# Editing an antibody Fv against ribosomal protein bL28

The target is bL28, a protein of the large subunit of the bacterial ribosome. Its binding site spans helices and adjoining loops, where charged side chains lie among nonpolar patches.

Target sequence: MARRCELTGKGTQTGHLVSHSNHKTKTVFRPNLVNVTLQSDALGRSIRLRVSANALRTVDHRGGLDAFLVKAPAGELSPGALILKRDIEKKLAAN

Starting Fv: VH: QVQLQESGAEVMKPGASVKISCKATGYTFTSFFIEWMKQRPGGGLEYIGEIFPKNGLTYYNEKFKGKATFTADTSSNTAYMQLSSLTSEDSAVYYCARLISATGYWGQGTTLTVSS VL: DIELTQSPATLSVTPGDSVSLSCRASQSDGDDLHWYQQKSHEPPRLLIKYVKELESGIPSRFSGSGSGTDFTLSINSVETEDFGMYFCGQYGTWQYTFGGGTKLEIK

Structure prediction before any mutation:
């Protein structure tokens, strides 16, 4: 739960590997979470987010954080990202 | 303010192609998607797809793949939709829009009539 | 994809009546449901976003309610300028989807 992508809310995968030496090592397969700073032109600031590599690629493919959040379905966003989405929408609608 | 101005009404014959334009003013054209919608007489709206002018990224509703092609000219701040192989089913009003989720700006609509 | 089913297709009313328009989604989309009004030869106009948030400049006689898959647009005391088409719309699958509409017409 605490290891979730801050854009999509998708959690980490946890797994175990058993070595040939029969050591029981608890290896947590951390998702490809990266800490990134993404620019929001609508909010006029940079936002530090911990996101999956897949989510980051989607943000880039969609044309940046603002465009991604505006277009992302609400049901595919974490609660925190949904707040960002709503804030960005409000800024873009207000001239 | 933000304005989307579409090209004028078109009357076309079956089998032809048409290109509808959507000129944007009052905002940074390259920073927002342009959506395209179809509305048949007496019917609801259908989403055709969208283009992101900054990089030409396009998305099409599967129903309209092969029918519609989007382009954008960043030097003239104009988006285009080309409809190919026209049939009577393509007779409709076509809107361009700049939507920020539910909120946004719409063109005035372009009426296309396809008749034999 | 999410399908939106509106009912009734037509409502015939006298100014001053209160009415409710229904929109049903084929599946829940996180209440990403919006209401639009469309007059003849005009593009759609947003009335209500996210089920119940009244858009700026829209009269308070319009209100929205519902959750999950069932949503309602209510007009308290219909005025003559309210006649026209009403659509629900959503953006729950990276595409816009609209209902077939309800025509509000004078009785």
């Amino acid at each position: 739960m605490a290891r979730r992508c801050e854009l999509t809310g998708k959690g980490t995968q946890t797994g175990h590997l058993v070595s040939h030496s029969n050591h029981k090592t608890k290896t947590v397969f951390r998702p490809n979470l990266v800490n990134v700073t993404l620019q929001s032109d609508a909010l006029g600031r940079s936002i530090r987010l911990r996101v999956s590599a897949n989510a980051l690629r989607t943000v880039d493919h969609r044309g940046g954080l603002d465009a991604f959040l505006v277009k992302a379905p609400a049901g595919e966003l974490s609660p925190g990202a949904l707040i960002l989405k709503r804030d960005i929408e409000k800024k873009l609608a207000a001239n | 303010q933000v304005q989307l101005q579409e090209s004028g009404a078109e009357v076309m014959k079956p089998g032809a192609s048409v290109k509808i334009s959507c000129k944007a003013t009052g905002y940074t054209f390259t920073s927002f998607f342009i959506e395209w919608m179809k509305q048949r007489p007496g019917g609801g709206l259908e989403y055709i797809g969208e283009i992101f002018p900054k990089n030409g990224l396009t998305y099409y509703n599967e129903k309209f793949k092969g029918k519609a092609t989007f382009t954008a000219d960043t030097s003239s701040n104009t988006a285009y939709m080309q409809l190919s192989s026209l049939t009577s089913e393509d007779s409709a009003v076509y809107y361009c829009a700049r939507l920020i989720s539910a909120t946004g700006y719409w063109g005035q609509g372009t009426t296309l009539t396809v008749s034999s | 994809d999410i399908e939106l089913t509106q009912s009734p297709a037509t409502l015939s009313v006298t100014p001053g009546d209160s009415v409710s328009l229904s929109c049903r989604a084929s599946q829940s989309d996180g209440d990403d449901l919006h209401w639009y009004q469309q007059k003849s030869h005009e593009p759609p106009r947003l009335l209500i976003k996210y089920v119940k948030e009244l858009e700026s400049g829209i009269p308070s006689r319009f209100s929205g309610s519902g959750s999950g898959t069932d949503f309602t647009l209510s007009i308290n005391s219909v005025e003559t300028e309210d006649f026209g088409m009403y659509f629900c719309g959503q953006y729950g699958t990276w595409q816009y989807t609209f209902g077939g509409g309800t025509k509000l017409e004078i009785k």

All structures and binding outcomes here come from computation, not measurement. Numbering runs sequentially along each chain rather than following an antibody scheme. Binder residues are marked heavy or light; unmarked residues belong to the target.

In the starting design, which is the first lead, heavy E35 and heavy E50 form salt bridges with K71, and heavy E50 also pairs with R62. The heavy CDR3 and light CDR2 meet the helix bearing R86, E89 and L92.

## Round 1: heavy K54R and light W94G

Heavy K54 has no steady target contact, whereas light W94, in CDR3, lies against R62, F68, K71, A72, P73 and E76 and hydrogen-bonds to E76. The variant ranks far worse than the current lead and cannot be placed confidently on the target. Losing the broad indole surface is the likelier cause, although the edits are not tested separately.

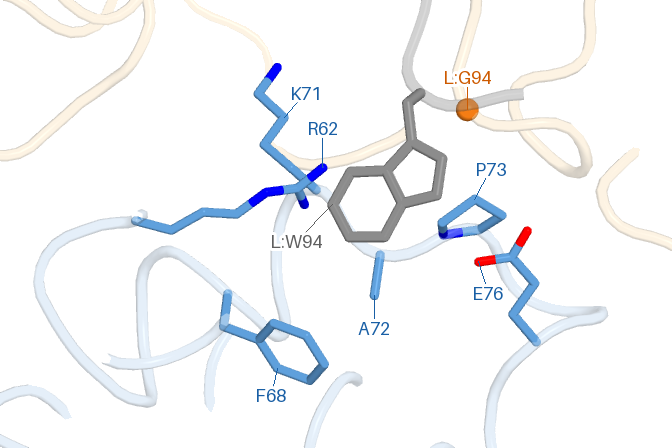
Light W94G beside R62, F68, K71 and E76, with the old side chain gray, the new one orange and target residues blue. In every panel, a dashed line is a polar contact in that particular model; some don't hold up in repeat predictions, and the text doesn't count them.

## Round 2: heavy S101W and light W94R

Heavy S101 hydrogen-bonds to E89, and light W94 covers the patch around K71. Together these edits are predicted to weaken binding greatly. No reliable pose emerges. Arginine would bring positive charge close to R62 and K71, while tryptophan may crowd the serine's place.

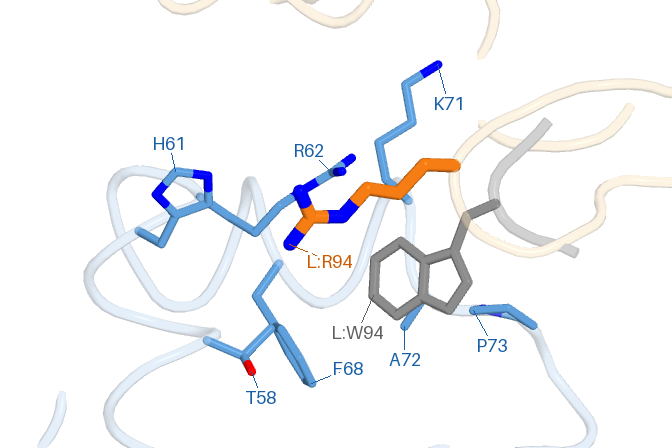
Light W94R with H61, R62, F68, K71 and P73.

## Round 3: heavy F52T, light Y91D and light W94G

Heavy F52 rests on G63, light Y91 lies along K71 and hydrogen-bonds to its backbone, and light W94 spans the neighboring patch. The combination is predicted to be strongly deleterious, and the complex is uncertain. Removing these aromatic rings together probably leaves too little complementary surface.

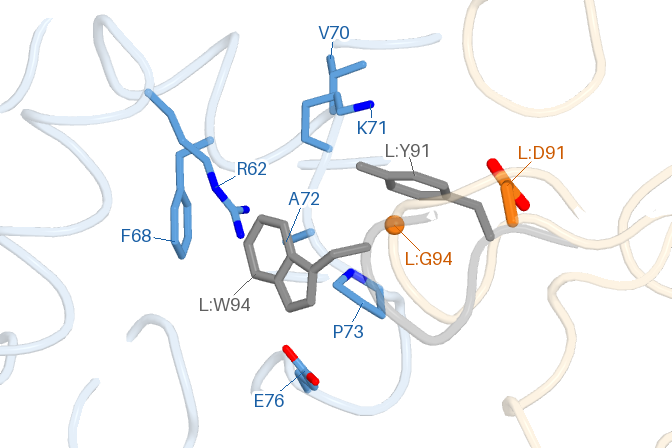
Light W94G and light Y91D near R62, F68, V70, K71 and P73.

## Round 4: heavy L57D, light Y50I and light W94F

Heavy L57 touches H61, light Y50 leans on R86 and hydrogen-bonds to E89, and light W94 bonds to E76 at the edge of its patch. This variant ranks far worse, with no dependable pose. Phenylalanine is smaller than tryptophan and lacks its hydrogen-bond donor, so aromaticity alone may not suffice, though the other edits could contribute.

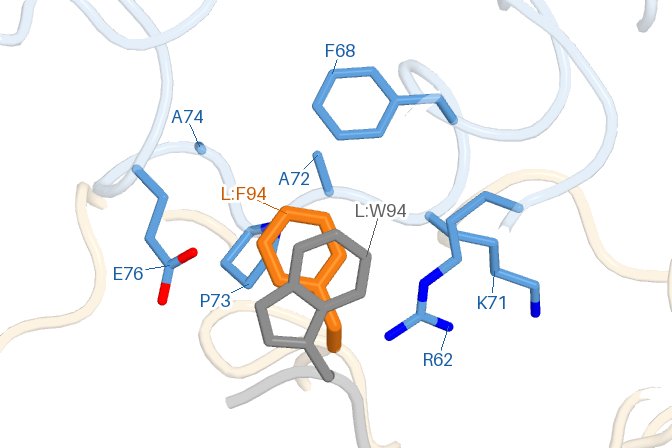
Light W94F, laid onto the earlier design's pose, with R62, F68, K71 and E76.

## Round 5: heavy F52Y and heavy L57N

In CDR2, heavy F52 sits against G63 and heavy L57 against H61. The pair is predicted to strengthen binding, and both edits enter the current lead. Heavy Y52 now reaches A67 as well as G63, and heavy N57 hydrogen-bonds to the H61 backbone. Keeping the ring while giving that backbone a polar partner plausibly explains the gain.

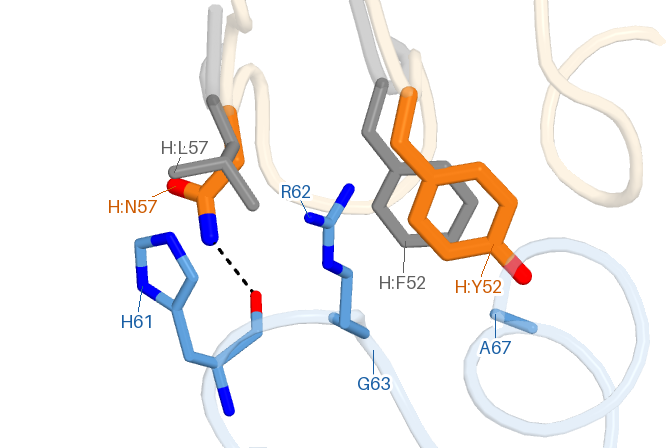
Heavy F52Y and heavy L57N with H61, R62, G63 and A67.

## Round 6: heavy I100S and light Y91S

Heavy I100, in CDR3, contacts E89 and L92, while light Y91 holds K71 through packing and a backbone hydrogen bond. The result ranks worse than the current lead. Heavy S100 meets V70 and K71 instead, light S91 only grazes P73, and light D32 gains contacts with P73 and A74. In this setting, those gains apparently fail to offset shrinking both side chains.

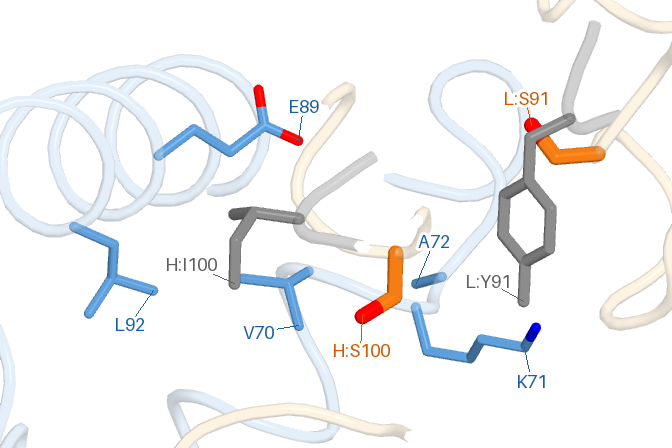
Heavy I100S and light Y91S among V70, K71, E89 and L92.

## Round 7: light Y50I and light Y91S

Light Y50 engages R86 and E89, and light Y91 engages K71. Replacing both is predicted to be beneficial, so the edits are carried forward. Light I50 merely brushes R86, light S91 has no steady contact, and light E53 loses its salt bridge to R86. These losses do not explain the improvement.

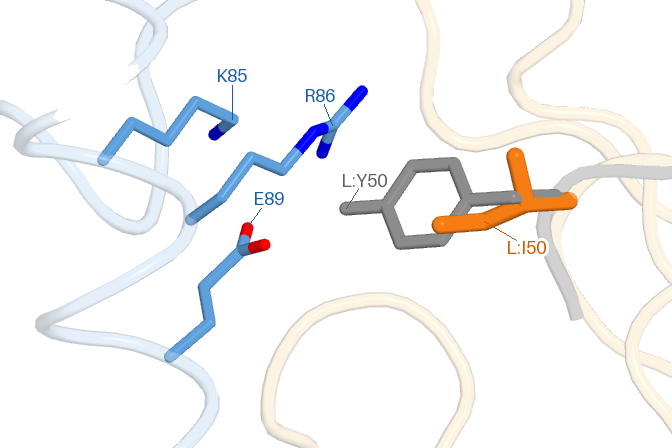
Light Y50I beside K85, R86 and E89.

## Round 8: heavy F32H, heavy I100H and light G92V

Heavy F32, in CDR1, touches L92; heavy I100 touches E89 and L92; light G92 skims P73. The edits are predicted to weaken binding. Heavy H32 and light V92 keep the earlier contacts, but heavy H100 turns to V70 and K71. Despite added packing elsewhere, heavy E35 loses its salt bridge to K71 and heavy Y52 leaves G63, which may account for the decline.

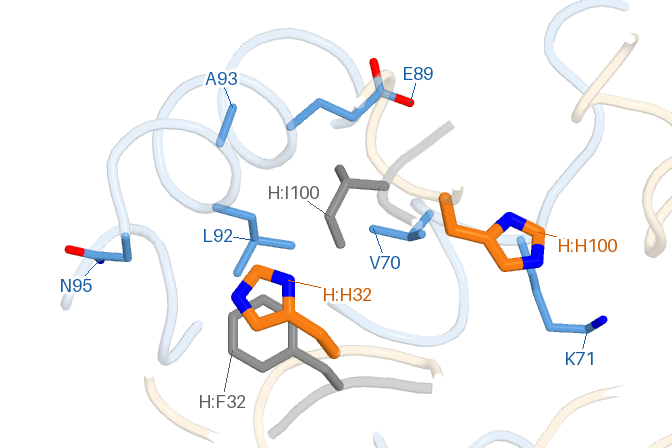
Heavy I100H and heavy F32H with V70, K71, E89 and L92.

## Round 9: heavy E35R and light D32T

Both acids form salt bridges in the current lead, heavy E35 with K71 and light D32 with R86. The variant ranks far worse. Its placement is unresolved, but electrostatics offer a likely reason: both basic residues lose a partner, and the new arginine could repel K71.

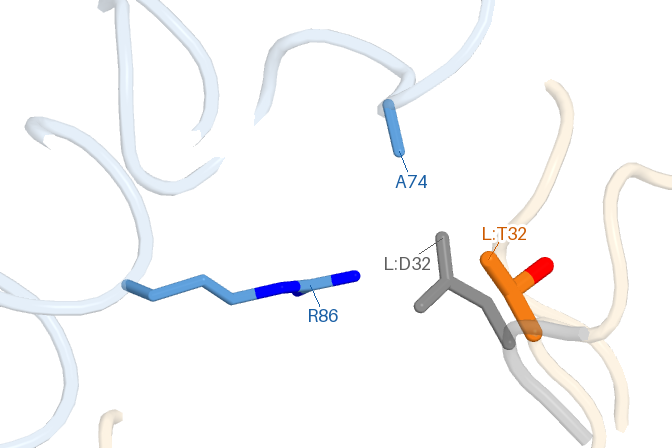
Light D32T, laid onto the earlier design's pose, near A74 and R86.

## Round 10: heavy F32L, light I50Y and light T93S

Heavy F32 rests on L92, while light I50 and light T93 make only glancing contact with R86 and P73, respectively. This set ranks better and becomes the current lead. Heavy L32 retains L92, light S93 still grazes P73, and the restored light Y50 lies against R86. Heavy S101 gains hydrogen bonds to K85 and E89, and light D32 meets P73. Fuller engagement of the R86 helix probably helps, though no single edit can be credited.

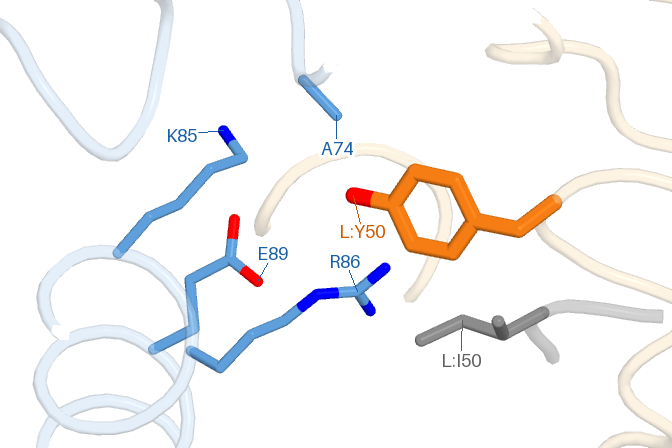
Light I50Y with A74, K85, R86 and E89.

## Round 11: heavy F33Y, light S93K and light Y96G

Heavy F33 presses against A67 and K71; light S93 just reaches P73, and light Y96 just reaches K71. The changes are predicted to be deleterious. Heavy Y33 adds a hydrogen bond to R62 and light Y50 one to E89, but bonds from heavy Y59 to H61 and heavy S101 to K85 disappear. Light G96 has no steady contact and may loosen its loop, while light K93 adds positive charge near a basic surface.

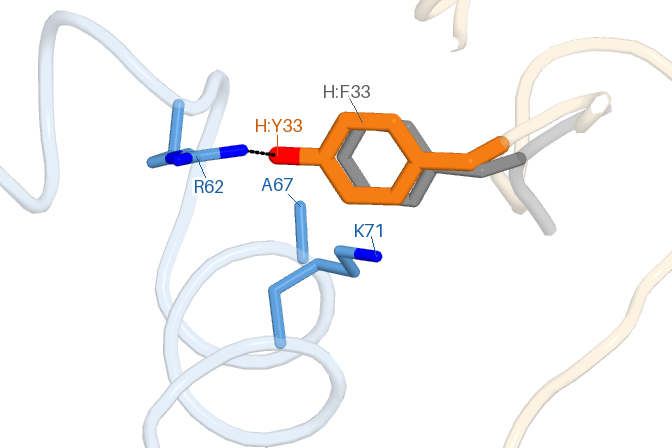
Heavy F33Y beside R62, A67 and K71.

## Round 12: heavy G26K, light E53M and light S91L

The original contacts are all marginal: heavy G26 with N95, light E53 with R86 and light S91 with P73. The variant ranks worse. Of the new residues, only light L91 makes steady contact, against K71. Heavy Y59 lets go of H61 and R62, and light D32 of P73, suggesting that the added packing comes at a cost elsewhere.

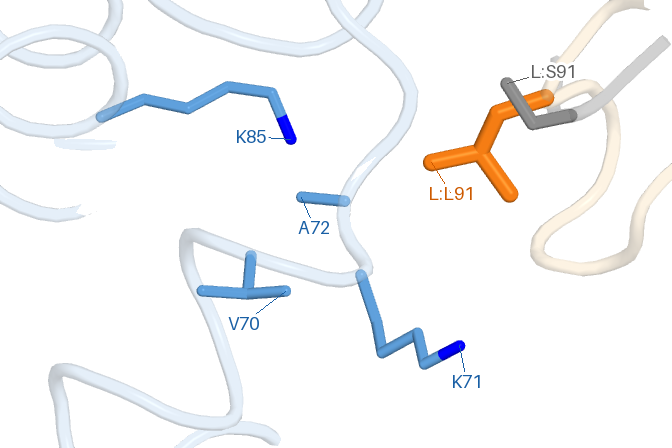
Light S91L with V70, K71, A72 and K85.

## Round 13: heavy F33D, light G92R and light Q95L

Heavy F33 covers A67 and K71, light G92 brushes P73 and E76, and light Q95 has no steady partner. Binding is predicted to weaken sharply, and no trustworthy pose remains. Burying aspartate beside A67 may be costly, and arginine may not fit where glycine sits.

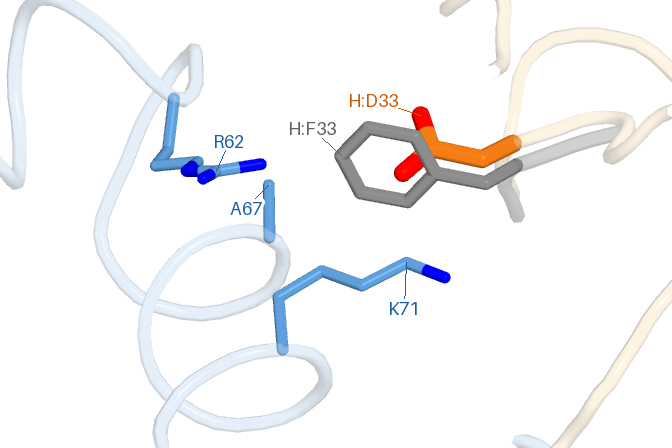
Heavy F33D, laid onto the earlier design's pose, with R62, A67 and K71.

## Round 14: heavy K54R and light Y96L

In the current lead, heavy K54 forms a salt bridge with D41, and light Y96 lightly touches K71. The pair ranks far worse. Heavy R54 preserves the bridge, whereas light L96 has no steady contact. Light Y50 gains a hydrogen bond to R86, but heavy S101 loses its bond to K85, and light D32 its packing with P73 and A74. Light Y96 may support the surrounding loops, although its effect is not isolated.

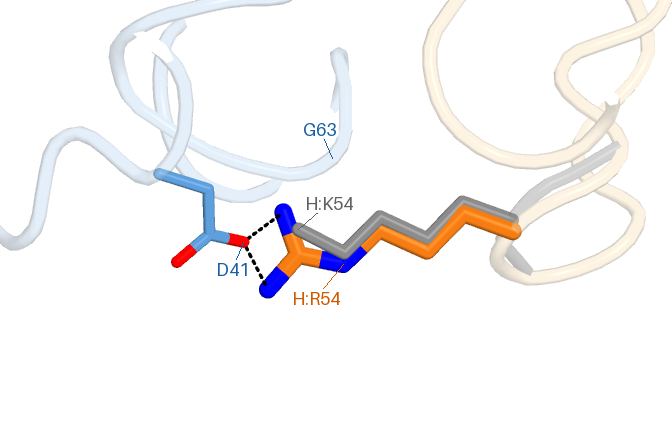
Heavy K54R near D41 and G63.

## Round 15: heavy F33A and heavy I100S

Heavy F33 lies against A67 and K71, and heavy I100 against E89, L92 and A93. Trimming both is predicted to strengthen binding, and the edits are kept. The small replacements scarcely reach the target, and the pose shifts. Heavy L32 gains D66, framework residue heavy Y47 hydrogen-bonds to K71, and heavy Y52 hydrogen-bonds to R62. The salt bridges of heavy E35 and heavy K54 are lost, as is the bond from heavy Y59 to H61. Reduced bulk probably lets the Fv settle differently. Heavy I100S also appears in the worse-ranked pair of round 6, so its surroundings seem to matter.

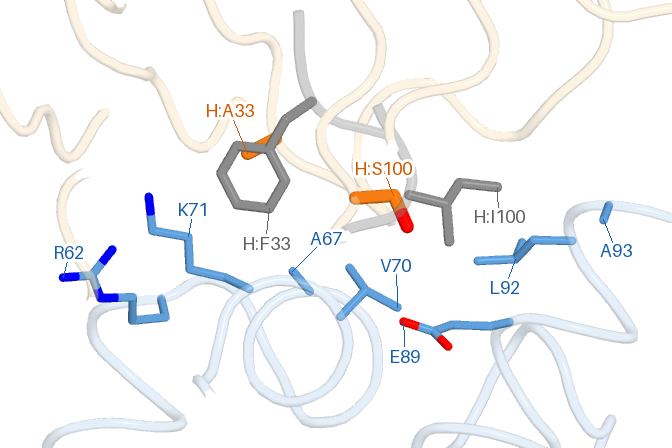
Heavy I100S and heavy F33A with A67, V70, K71, E89 and L92.

## The resulting design

The round 15 design is the overall best, ranking far better than the start, with a confidently predicted interface. It carries heavy F32L, heavy F33A, heavy F52Y, heavy L57N, heavy I100S, light Y91S and light T93S.

Final Fv: VH: QVQLQESGAEVMKPGASVKISCKATGYTFTSLAIEWMKQRPGGGLEYIGEIYPKNGNTYYNEKFKGKATFTADTSSNTAYMQLSSLTSEDSAVYYCARLSSATGYWGQGTTLTVSS VL: DIELTQSPATLSVTPGDSVSLSCRASQSDGDDLHWYQQKSHEPPRLLIKYVKELESGIPSRFSGSGSGTDFTLSINSVETEDFGMYFCGQSGSWQYTFGGGTKLEIK

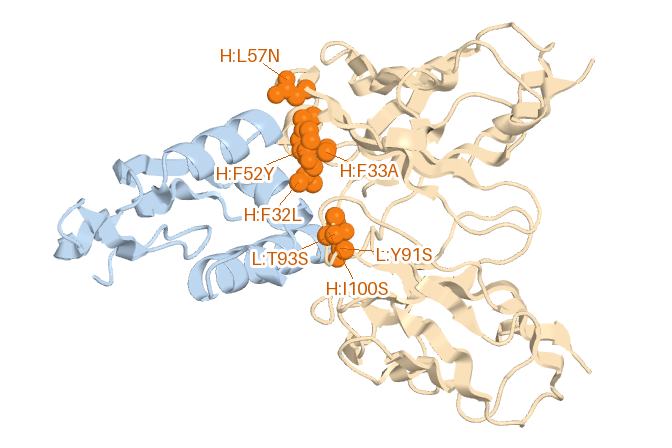
The whole final complex, with the target pale blue, the binder pale orange and side chains that differ from the start as orange spheres.

## What this target wants from a binder

The predictions favor surrounding R62 and K71 with acidic and aromatic side chains. Heavy E50 pairs with both, light W94 covers the patch from F68 to P73, and light Y96 and heavy Y47 hydrogen-bond to K71. Nearby, tyrosine suits heavy position 52, and asparagine at heavy position 57 suits the H61 backbone.

Along the R86 helix, the favored design places light Y50 against R86 and E89, acidic light E53 opposite R86, small polar heavy S101 beside K85 and nonpolar heavy L32 on L92. Small residues at heavy positions 33 and 100 and light position 91 are favored in particular combinations, so more contact at one position is not always better.

The predictions argue against replacing light W94 or light Y96, stripping the acids that face K71 and R86, and introducing charge at heavy position 33 or light positions 92 and 93. Each of these cautions rests on edits made in combination.